# An antibody Fv against a bacterial plasmid stabilization protein

The target is a bacterial plasmid stabilization protein.

Target sequence: MRLAWQSQAKVEFVEALKYYRDQAGLDIARDFNQATMQAAQRLLDYPEMGAQTGHGARRFVLHDYPYTLVYRVMPETIIIVAVAHHSRRPGYWAGRR

Starting Fv, numbered sequentially along each chain: VH: EVQLQQSGAELVKPGASVKLSCTASGFDVSIIPIHWVKQRPEQGLEWIGRILLRNGKAKYDPKFQGKATITADTSSNSAYLQLSSLTSEDTAVYYCSRLPNTDQTDYWGQGTLVTVSA VL: DIQMTQSPSSLSASLGGKVTITCKASQDIGKYVAWYQHKPGKGPRLLIHYASKLEPGIPSRFSGSGSGRDYSFSISNLEPEDIATYYCLQEYIGYTFGGGTKLEIK

Modelled complex:
Amino acid sequence: MRLAWQSQAKVEFVEALKYYRDQAGLDIARDFNQATMQAAQRLLDYPEMGAQTGHGARRFVLHDYPYTLVYRVMPETIIIVAVAHHSRRPGYWAGRR
Amino acid sequence: EVQLQQSGAELVKPGASVKLSCTASGFDVSIIPIHWVKQRPEQGLEWIGRILLRNGKAKYDPKFQGKATITADTSSNSAYLQLSSLTSEDTAVYYCSRLPNTDQTDYWGQGTLVTVSA
Amino acid sequence: DIQMTQSPSSLSASLGGKVTITCKASQDIGKYVAWYQHKPGKGPRLLIHYASKLEPGIPSRFSGSGSGRDYSFSISNLEPEDIATYYCLQEYIGYTFGGGTKLEIK
Repeated sequence: MRLAWQSQAKVEFVEALKYYRDQAGLDIARDFNQATMQAAQRLLDYPEMGAQTGHGARRFVLHDYPYTLVYRVMPETIIIVAVAHHSRRPGYWAGRR
Repeated sequence: EVQLQQSGAELVKPGASVKLSCTASGFDVSIIPIHWVKQRPEQGLEWIGRILLRNGKAKYDPKFQGKATITADTSSNSAYLQLSSLTSEDTAVYYCSRLPNTDQTDYWGQGTLVTVSA
Repeated sequence: DIQMTQSPSSLSASLGGKVTITCKASQDIGKYVAWYQHKPGKGPRLLIHYASKLEPGIPSRFSGSGSGRDYSFSISNLEPEDIATYYCLQEYIGYTFGGGTKLEIK
């Protein structure tokens, strides 16, 4: 099982890292990075643990941060479709495939 | 305006515990951590740890593992430093602080003197 | 765990002179260094952030430089108000203060 990132999800992840670095410091940015990667590893281990959210996707909330990983399960791949801040409009990522 | 208001001075006996408070206003404590720093004249400044109020998770300098416990109360925008098994080495001024980052300058509370005396 | 070795531990200098304080990190810290002034009875005061960025309201006679493991902080045109203890702080992995430099002016 492999992990892949849609290009817009990569942008969202990098922007979140920069936001935390600039607002809270490098320590918090690293903590966010680690939390995100640990969540992604759990999805690799348990692909269907996230709740279904429509458009062939599932969602997994990061407990420690106001972000949700939106992802799709493919035969050999977990595709991260969005790193969604909770203030964003629900389903804004739906056009991403 | 940023403010970090600390609790008053403490006079305590060896072996006891003490809990210091720091109340924040004027910035987003859910994103920006609150730090605790120990100041002694001969030992200088020592970083104790920090907490992010949103998740209640603290990190510590290894030298303070087992000595210090940092907690938070989001309803009051407050962080707490608990010091256990007090000795004369714990006599110090304790600051809470928002340390600087790319877009933010620092702020410091007024400091809380803890005196450990038999 | 990053150590910060600050030198010298104390300094004495003349009014109008220049002093330089150094900090050496145990590893590359990517310019994540701040410099603080601390006076008795007051909280620490940030002077320099990100190795060389002068904080707003701090006189230009304060300066910082360095990269990698080696960082320097200087005060030129020394004034009586500069009597203080100065600290470096690394912010790269966790937070570590240097041992401090006590500055006296003769």

All structures here are models, and every effect on binding is a prediction from scoring them, not a measurement.

## The heavy-chain loops around the target's Gln23

The first design combines heavy-chain L99E+N101G, both in CDR-H3. Leu99 has no steady contact with the target, while Asn101 rests against the target's Asp22 and Gln23 and hydrogen-bonds to the Gln23 backbone. The pair comes out behind the starting Fv in the prediction. The antibody adopts a different pose, with Glu99 against the target's Tyr46 and Gly101 making no lasting contact. A new charge and a more flexible backbone may together unsettle the loop. Both mutations are dropped.

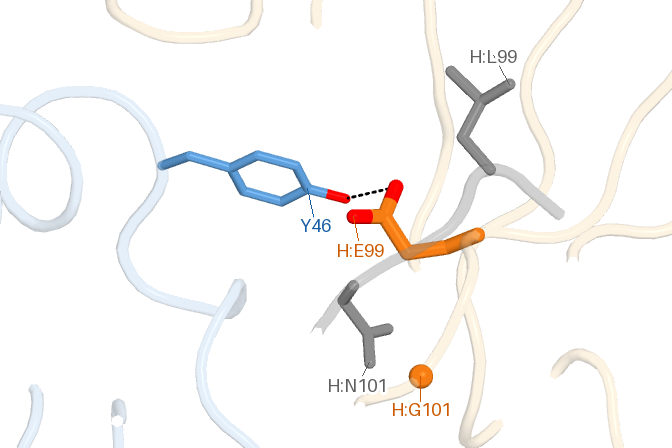
Heavy-chain L99E+N101G near the target's Tyr46, with the old binder laid onto the new pose; old side chains are gray, new ones orange and target residues blue. These views use one predicted model apiece and draw its polar contacts as dashes; the text follows the consensus of the predictions, so the two can differ.

Heavy-chain N101H+T102Y replaces the same asparagine and its neighbor Thr102, which touches and hydrogen-bonds to the target's Asp22. This design is inferior by the score. His101 keeps the bond to the Gln23 backbone and lies along the target's Gln23, Ala24 and Gly25. Tyr102 still touches Asp22 but no longer bonds to it, and heavy-chain Asp103 loses its hydrogen bond to Gln23. The rings seem to fit at the expense of polar contacts, so the starting Fv remains the current lead.

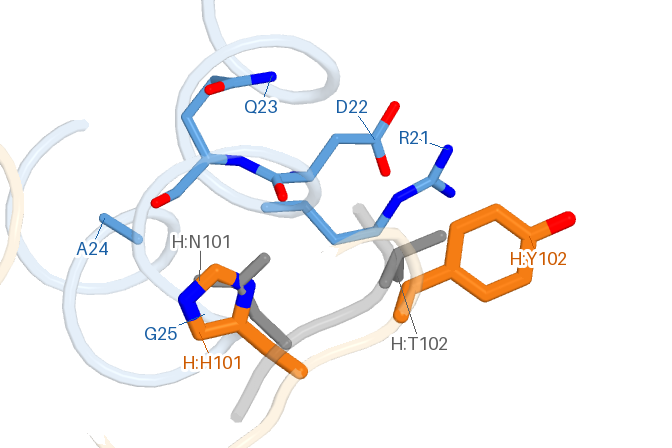
Heavy-chain N101H+T102Y beside the target's Arg21 through Gly25.

Heavy-chain S30N+N101G pairs the removal of the Asn101 side chain, which lies on the target's Asp22 and Gln23, with a mutation at Ser30, a CDR-H1 residue without steady target contact. The design comes out ahead in the prediction and becomes the current lead. Asn30 also stays off the target, while Gly101 forms a backbone-to-backbone hydrogen bond with Gln23. Heavy-chain Gln104 now packs against Gln23, although Thr102 loses its packing on Asp22 and Asp103 its bond to Gln23. Glycine may let the loop settle against the end of this target helix, but its contribution cannot be separated from that of Asn30.

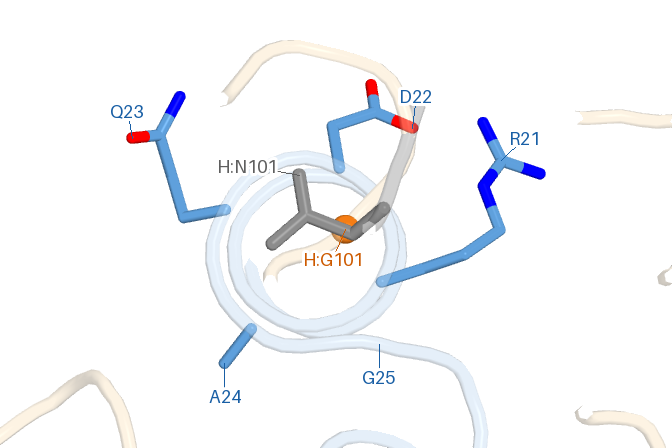
Heavy-chain N101G beside the target's Arg21 through Gly25.

Next comes heavy-chain I31A+P100Y. Ile31 in CDR-H1 sits against the target's Tyr19 and Tyr20, and Pro100 in CDR-H3 only grazes Gln23, Ala24 and Gly25. The result falls behind the current lead in the prediction. Ala31 hardly reaches the target, and although Tyr100 meets Ala24 and Gly25, the backbone bonds from heavy-chain Gly101 to Gln23 and from Asp103 to Asp22 disappear. The design probably gives up both a useful hydrophobic contact and a proline that shapes the loop.

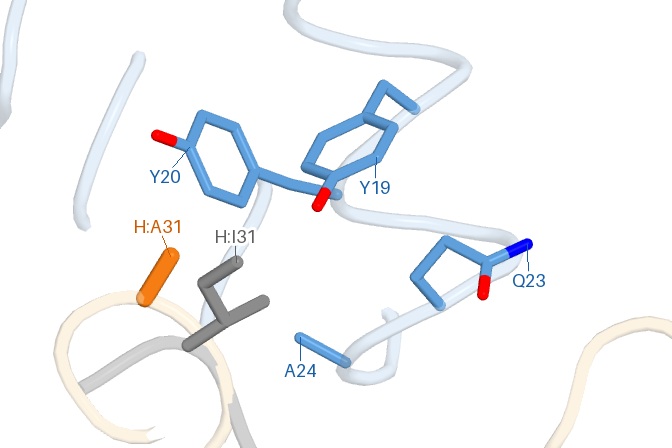
Heavy-chain I31A with the target's Tyr19, Tyr20, Gln23 and Ala24.

## CDR-H2 and the surrounding loops

Heavy-chain R54M + light-chain I93Y alters both chains. Arg54 in CDR-H2 lies over the target's Tyr65 and Pro66 and hydrogen-bonds to the Asp64 backbone, while Ile93 in CDR-L3 just brushes Arg30. The design is level by the score, and the current lead stays. Met54 keeps the packing, heavy-chain Asn55 takes over the bond to Asp64, and Tyr93 remains as peripheral as the isoleucine. This suggests that position 54 can do without a charge if it still covers the target's ring and proline.

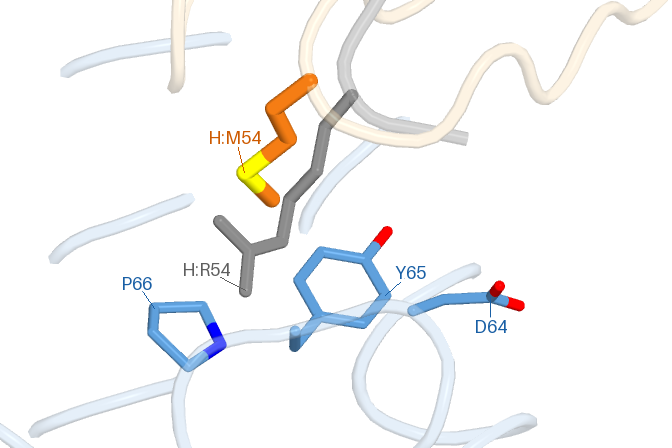
Heavy-chain R54M against the target's Asp64, Tyr65 and Pro66.

In heavy-chain P33V+L99E, the residues replaced are Pro33 of CDR-H1, which rests on the target's Ile28, and Leu99, which now skims Ala24. The prediction puts this design far behind. Val33 makes only glancing contacts. Glu99 hydrogen-bonds to the target's Leu26 backbone but presses against Asp27, bringing negative charges together. Elsewhere, heavy-chain Lys57 loses its salt bridge to Asp64, and Ile31 comes away from Tyr19. Charge repulsion and looser packing are both plausible causes.

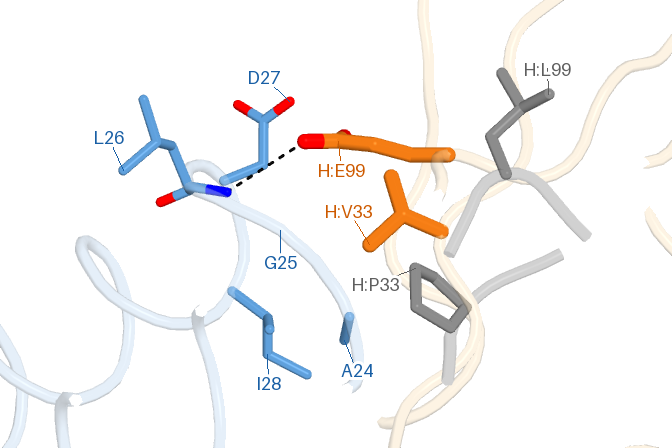
Heavy-chain P33V+L99E beside the target's Ala24 through Ile28.

Heavy-chain L52V + light-chain Y92L trims two side chains. Leu52 in CDR-H2 is in faint contact with the target's Tyr65, while Tyr92 in CDR-L3 lies against Leu26 and bonds through its backbone to Arg30. The design proves far inferior by the score. Leu92 keeps both interactions, and Val52 only grazes the target's Ile28. The losses appear elsewhere: heavy-chain Arg54 leaves Pro66, Gly101 loses its bond to Gln23, and light-chain Tyr95 leaves Asp27. The larger side chains may help seat the whole antibody.

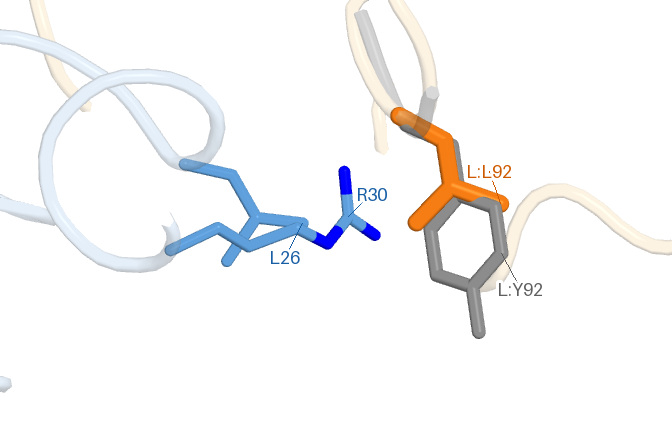
Light-chain Y92L with the target's Leu26 and Arg30.

Heavy-chain N55V + light-chain Y95F removes polar groups next to target aspartates: Asn55 touches Asp64, and Tyr95 touches Asp27. This pair lands far behind in the prediction. Both replacements keep those contacts, and heavy-chain Lys57 gains a salt bridge to the target's Asp31, but Arg54 loses its hold on Asp64, Tyr65 and Pro66. Neither new side chain can hydrogen-bond to an acidic neighbor, and the branched valine may also distort the CDR-H2 turn.

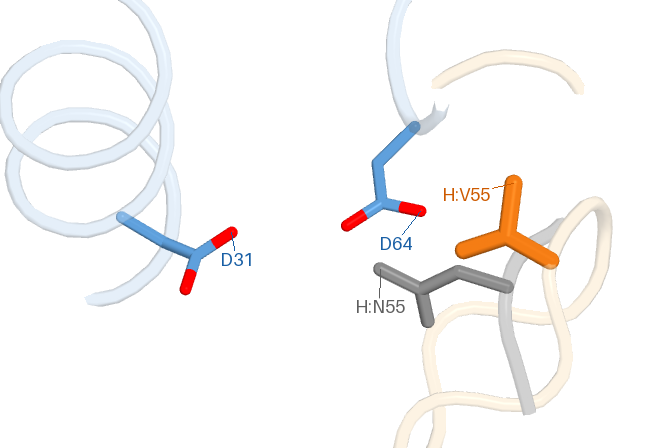
Heavy-chain N55V near the target's Asp31 and Asp64.

Heavy-chain I32L+R54M changes Ile32, a CDR-H1 residue at the fringe of the target's Gln23 and Ala24, along with the arginine that covers Tyr65 and Pro66 and bonds to Asp64. The design is superior by the score, and both mutations join the current lead. Met54 preserves the packing, while Leu32 has no steady contact. Heavy-chain Ile31 now reaches Gln23, and Arg50 and Leu52 close onto Ile28, though Gly101 loses its bond to Gln23. Since R54M brought no net gain with its earlier partner, Leu32 may help by repositioning its neighbors, but neither mutation is tested alone.

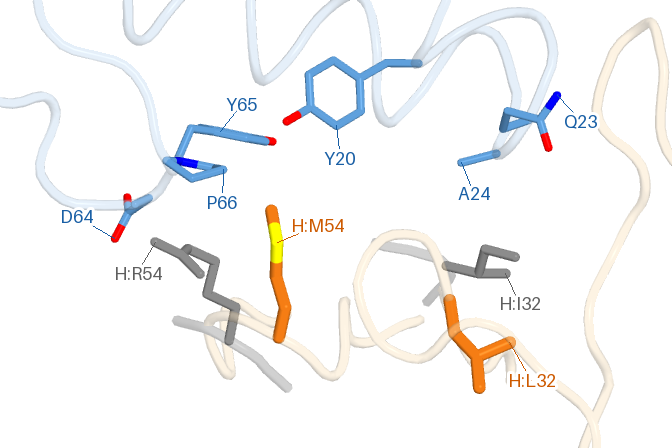
Heavy-chain I32L+R54M with the target's Tyr20, Gln23, Ala24 and Asp64 through Pro66.

## CDR-H1 and CDR-H3 along the helical face

Heavy-chain N30P+P100Y adds one proline and removes another. Asn30 has no steady target contact, and Pro100 lightly touches the target's Ala24 and Gly25. The design comes out behind the current lead in the prediction. Pro30 stays clear of the target and Tyr100 meets Gly25, but heavy-chain Pro33 loses Ile28, Leu52 loses Tyr65, and Lys57 no longer packs against Asp31. As before, a design with a bulky ring at position 100 sheds contacts elsewhere, possibly because the loops shift.

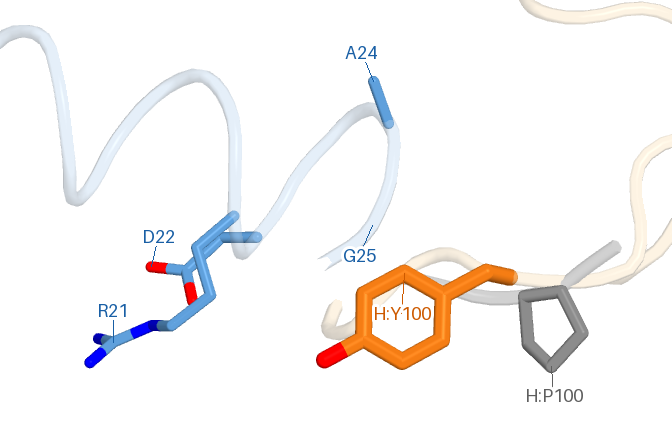
Heavy-chain P100Y near the target's Arg21, Asp22, Ala24 and Gly25.

Heavy-chain P33V+L99E is then applied to the current lead, where Pro33 rests on the target's Ala24 and Ile28 and Leu99 makes no steady contact. It is again far inferior by the score. This time Val33 keeps the proline's contacts, and Glu99 lies against Ala24 and Gly25, where no side chain can offset its charge. Heavy-chain Ile31 loses Tyr20, Arg50 loses Ile28, and Leu52 loses Tyr65. Direct repulsion from Asp27 is therefore unlikely to be the whole explanation, and disturbed loop packing could account for both results.

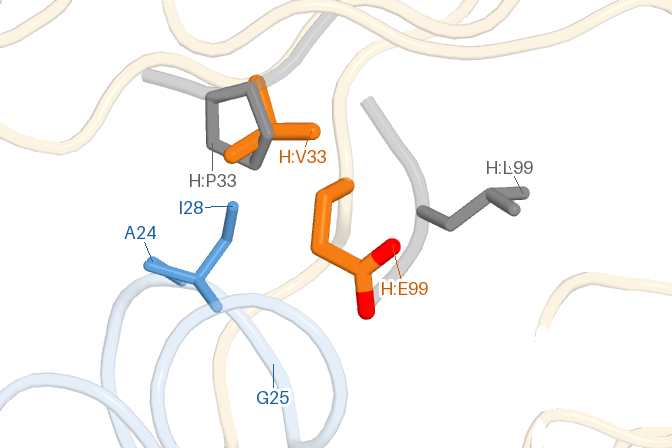
Heavy-chain P33V+L99E with the target's Ala24, Gly25 and Ile28.

Heavy-chain I31P+T102I alters two well-connected residues. Ile31 spans the target's Tyr19, Tyr20, Gln23 and Ala24, while Thr102 touches Asp22 and makes backbone-to-backbone bonds with Arg21 and Asp22. The design ends up behind in the prediction. Pro31 no longer reaches Gln23, and Ile102 packs against Arg21 but keeps only the bond to Asp22. A new backbone bond from heavy-chain Asn30 to Tyr19 apparently fails to make up for these losses.

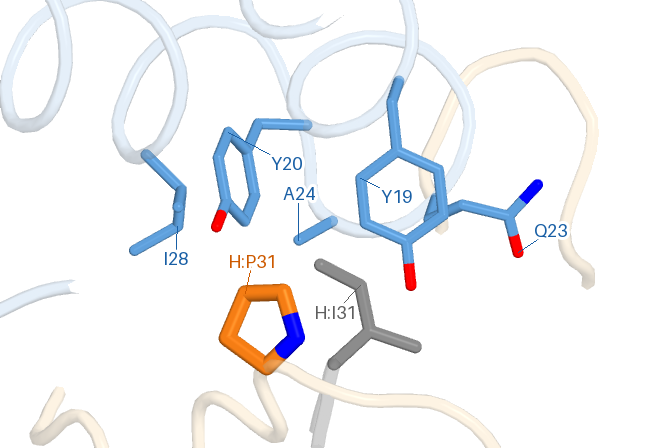
Heavy-chain I31P with the target's Tyr19, Tyr20, Gln23, Ala24 and Ile28.

Heavy-chain N30P+L99E replaces two residues that have no steady contact with the target. By the score, the design is far inferior. The model finds no reliable binding pose, so contacts cannot explain the result. Every design carrying Glu99 has now fallen behind, whatever its partner mutation, which suggests that Leu99 supports the loop structure and that a charge there is poorly tolerated.

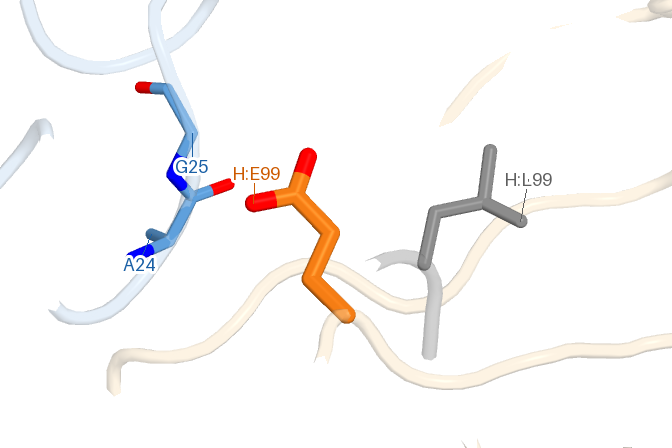
Heavy-chain L99E near the target's Ala24 and Gly25, with the variant laid onto the earlier design's pose.

## The light-chain tyrosines

Light-chain Y32F+Y95F removes the hydroxyls from Tyr32 in CDR-L1, which lies against the target's Leu26, and Tyr95, which lies against Asp27. The design comes out behind in the prediction. Both phenylalanines keep those contacts, and heavy-chain Thr102 trades packing on Asp22 for a hydrogen bond to it. These small shifts do not explain the decline, though a hydroxyl may suit the acidic surroundings of position 95.

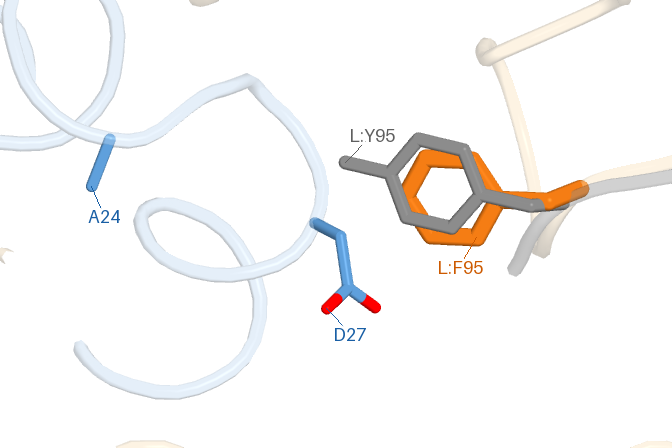
Light-chain Y95F beside the target's Ala24 and Asp27.

Heavy-chain N55T + light-chain Y92F makes two conservative mutations. Asn55 touches the target's Asp64 and bonds to its backbone, while Tyr92 lies against Leu26 and Arg30, with a backbone bond to the latter. The design is inferior by the score and is not kept. Phe92 preserves the tyrosine's contacts, but Thr55 loses the hydrogen bond, and heavy-chain Met54 comes off Tyr65 and Pro66. Valine at position 55 accompanied a similar loss, so asparagine may hold this turn in a shape that branched side chains disfavor.

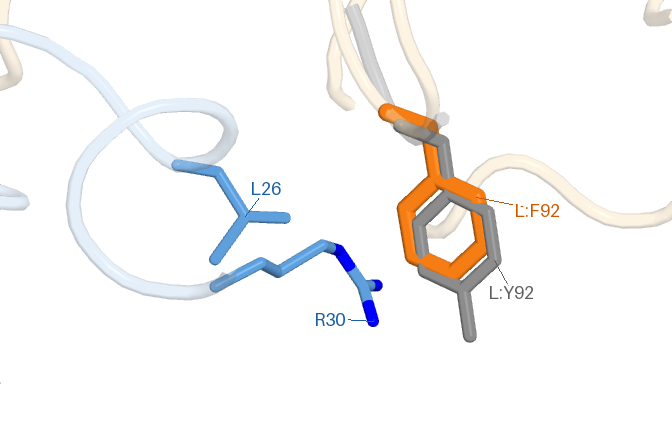
Light-chain Y92F with the target's Leu26 and Arg30.

## The interface as a whole

The best design carries heavy-chain S30N+I32L+R54M+N101G and an unchanged light chain. It comes out far ahead of the starting Fv in the prediction, with a confidently modelled interface.

Its sequence: VH: EVQLQQSGAELVKPGASVKLSCTASGFDVNILPIHWVKQRPEQGLEWIGRILLMNGKAKYDPKFQGKATITADTSSNSAYLQLSSLTSEDTAVYYCSRLPGTDQTDYWGQGTLVTVSA VL: DIQMTQSPSSLSASLGGKVTITCKASQDIGKYVAWYQHKPGKGPRLLIHYASKLEPGIPSRFSGSGSGRDYSFSISNLEPEDIATYYCLQEYIGYTFGGGTKLEIK

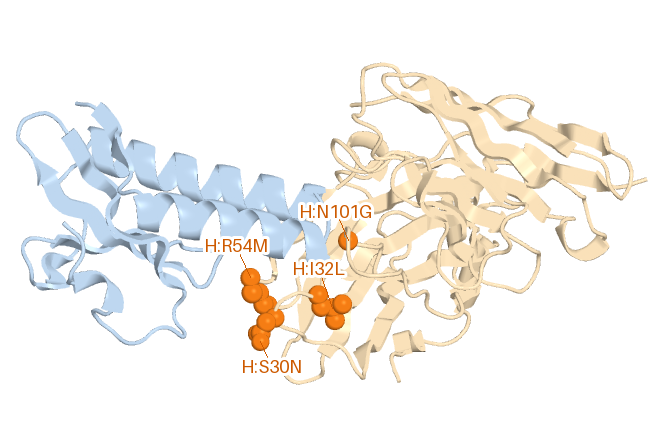
The whole final complex, with the target pale blue, the binder pale orange and the side chains that differ from the start as orange spheres.

Because the mutations came in pairs, the preferences at single positions are inferences. On the target's helical face, the predictions favor hydrophobic packing: heavy-chain Ile31 against Tyr19 and Tyr20, Pro33 against Ala24 and Ile28, and Leu52 between Ile28 and Tyr65. Light-chain Tyr32 and Tyr92 cover Leu26, and Tyr95 sits beside Asp27.

The target's acidic residues are met by positive side chains, with heavy-chain Arg50 and Lys59 at Asp27 and Lys57 at Asp31 and Asp64. At the target's Asp64–Pro66 loop, the predictions favor a long side chain such as methionine at heavy-chain position 54, with asparagine beside it. Around the target's Arg21 to Gln23, they favor a CDR-H3 with Pro100, Gly101 and Thr102, bonded through the backbones of Thr102 and Asp103 and supported by Arg98 and Gln104.

The predictions argue against glutamate at heavy-chain position 99, bulky rings at 100 to 102, smaller side chains at 31 and 52, branched ones at 55, moving prolines within CDR-H1, and replacing the light-chain tyrosines. A mutation that keeps its own contacts can still come with losses across the interface, so the favored designs are those that leave the neighboring loops well seated.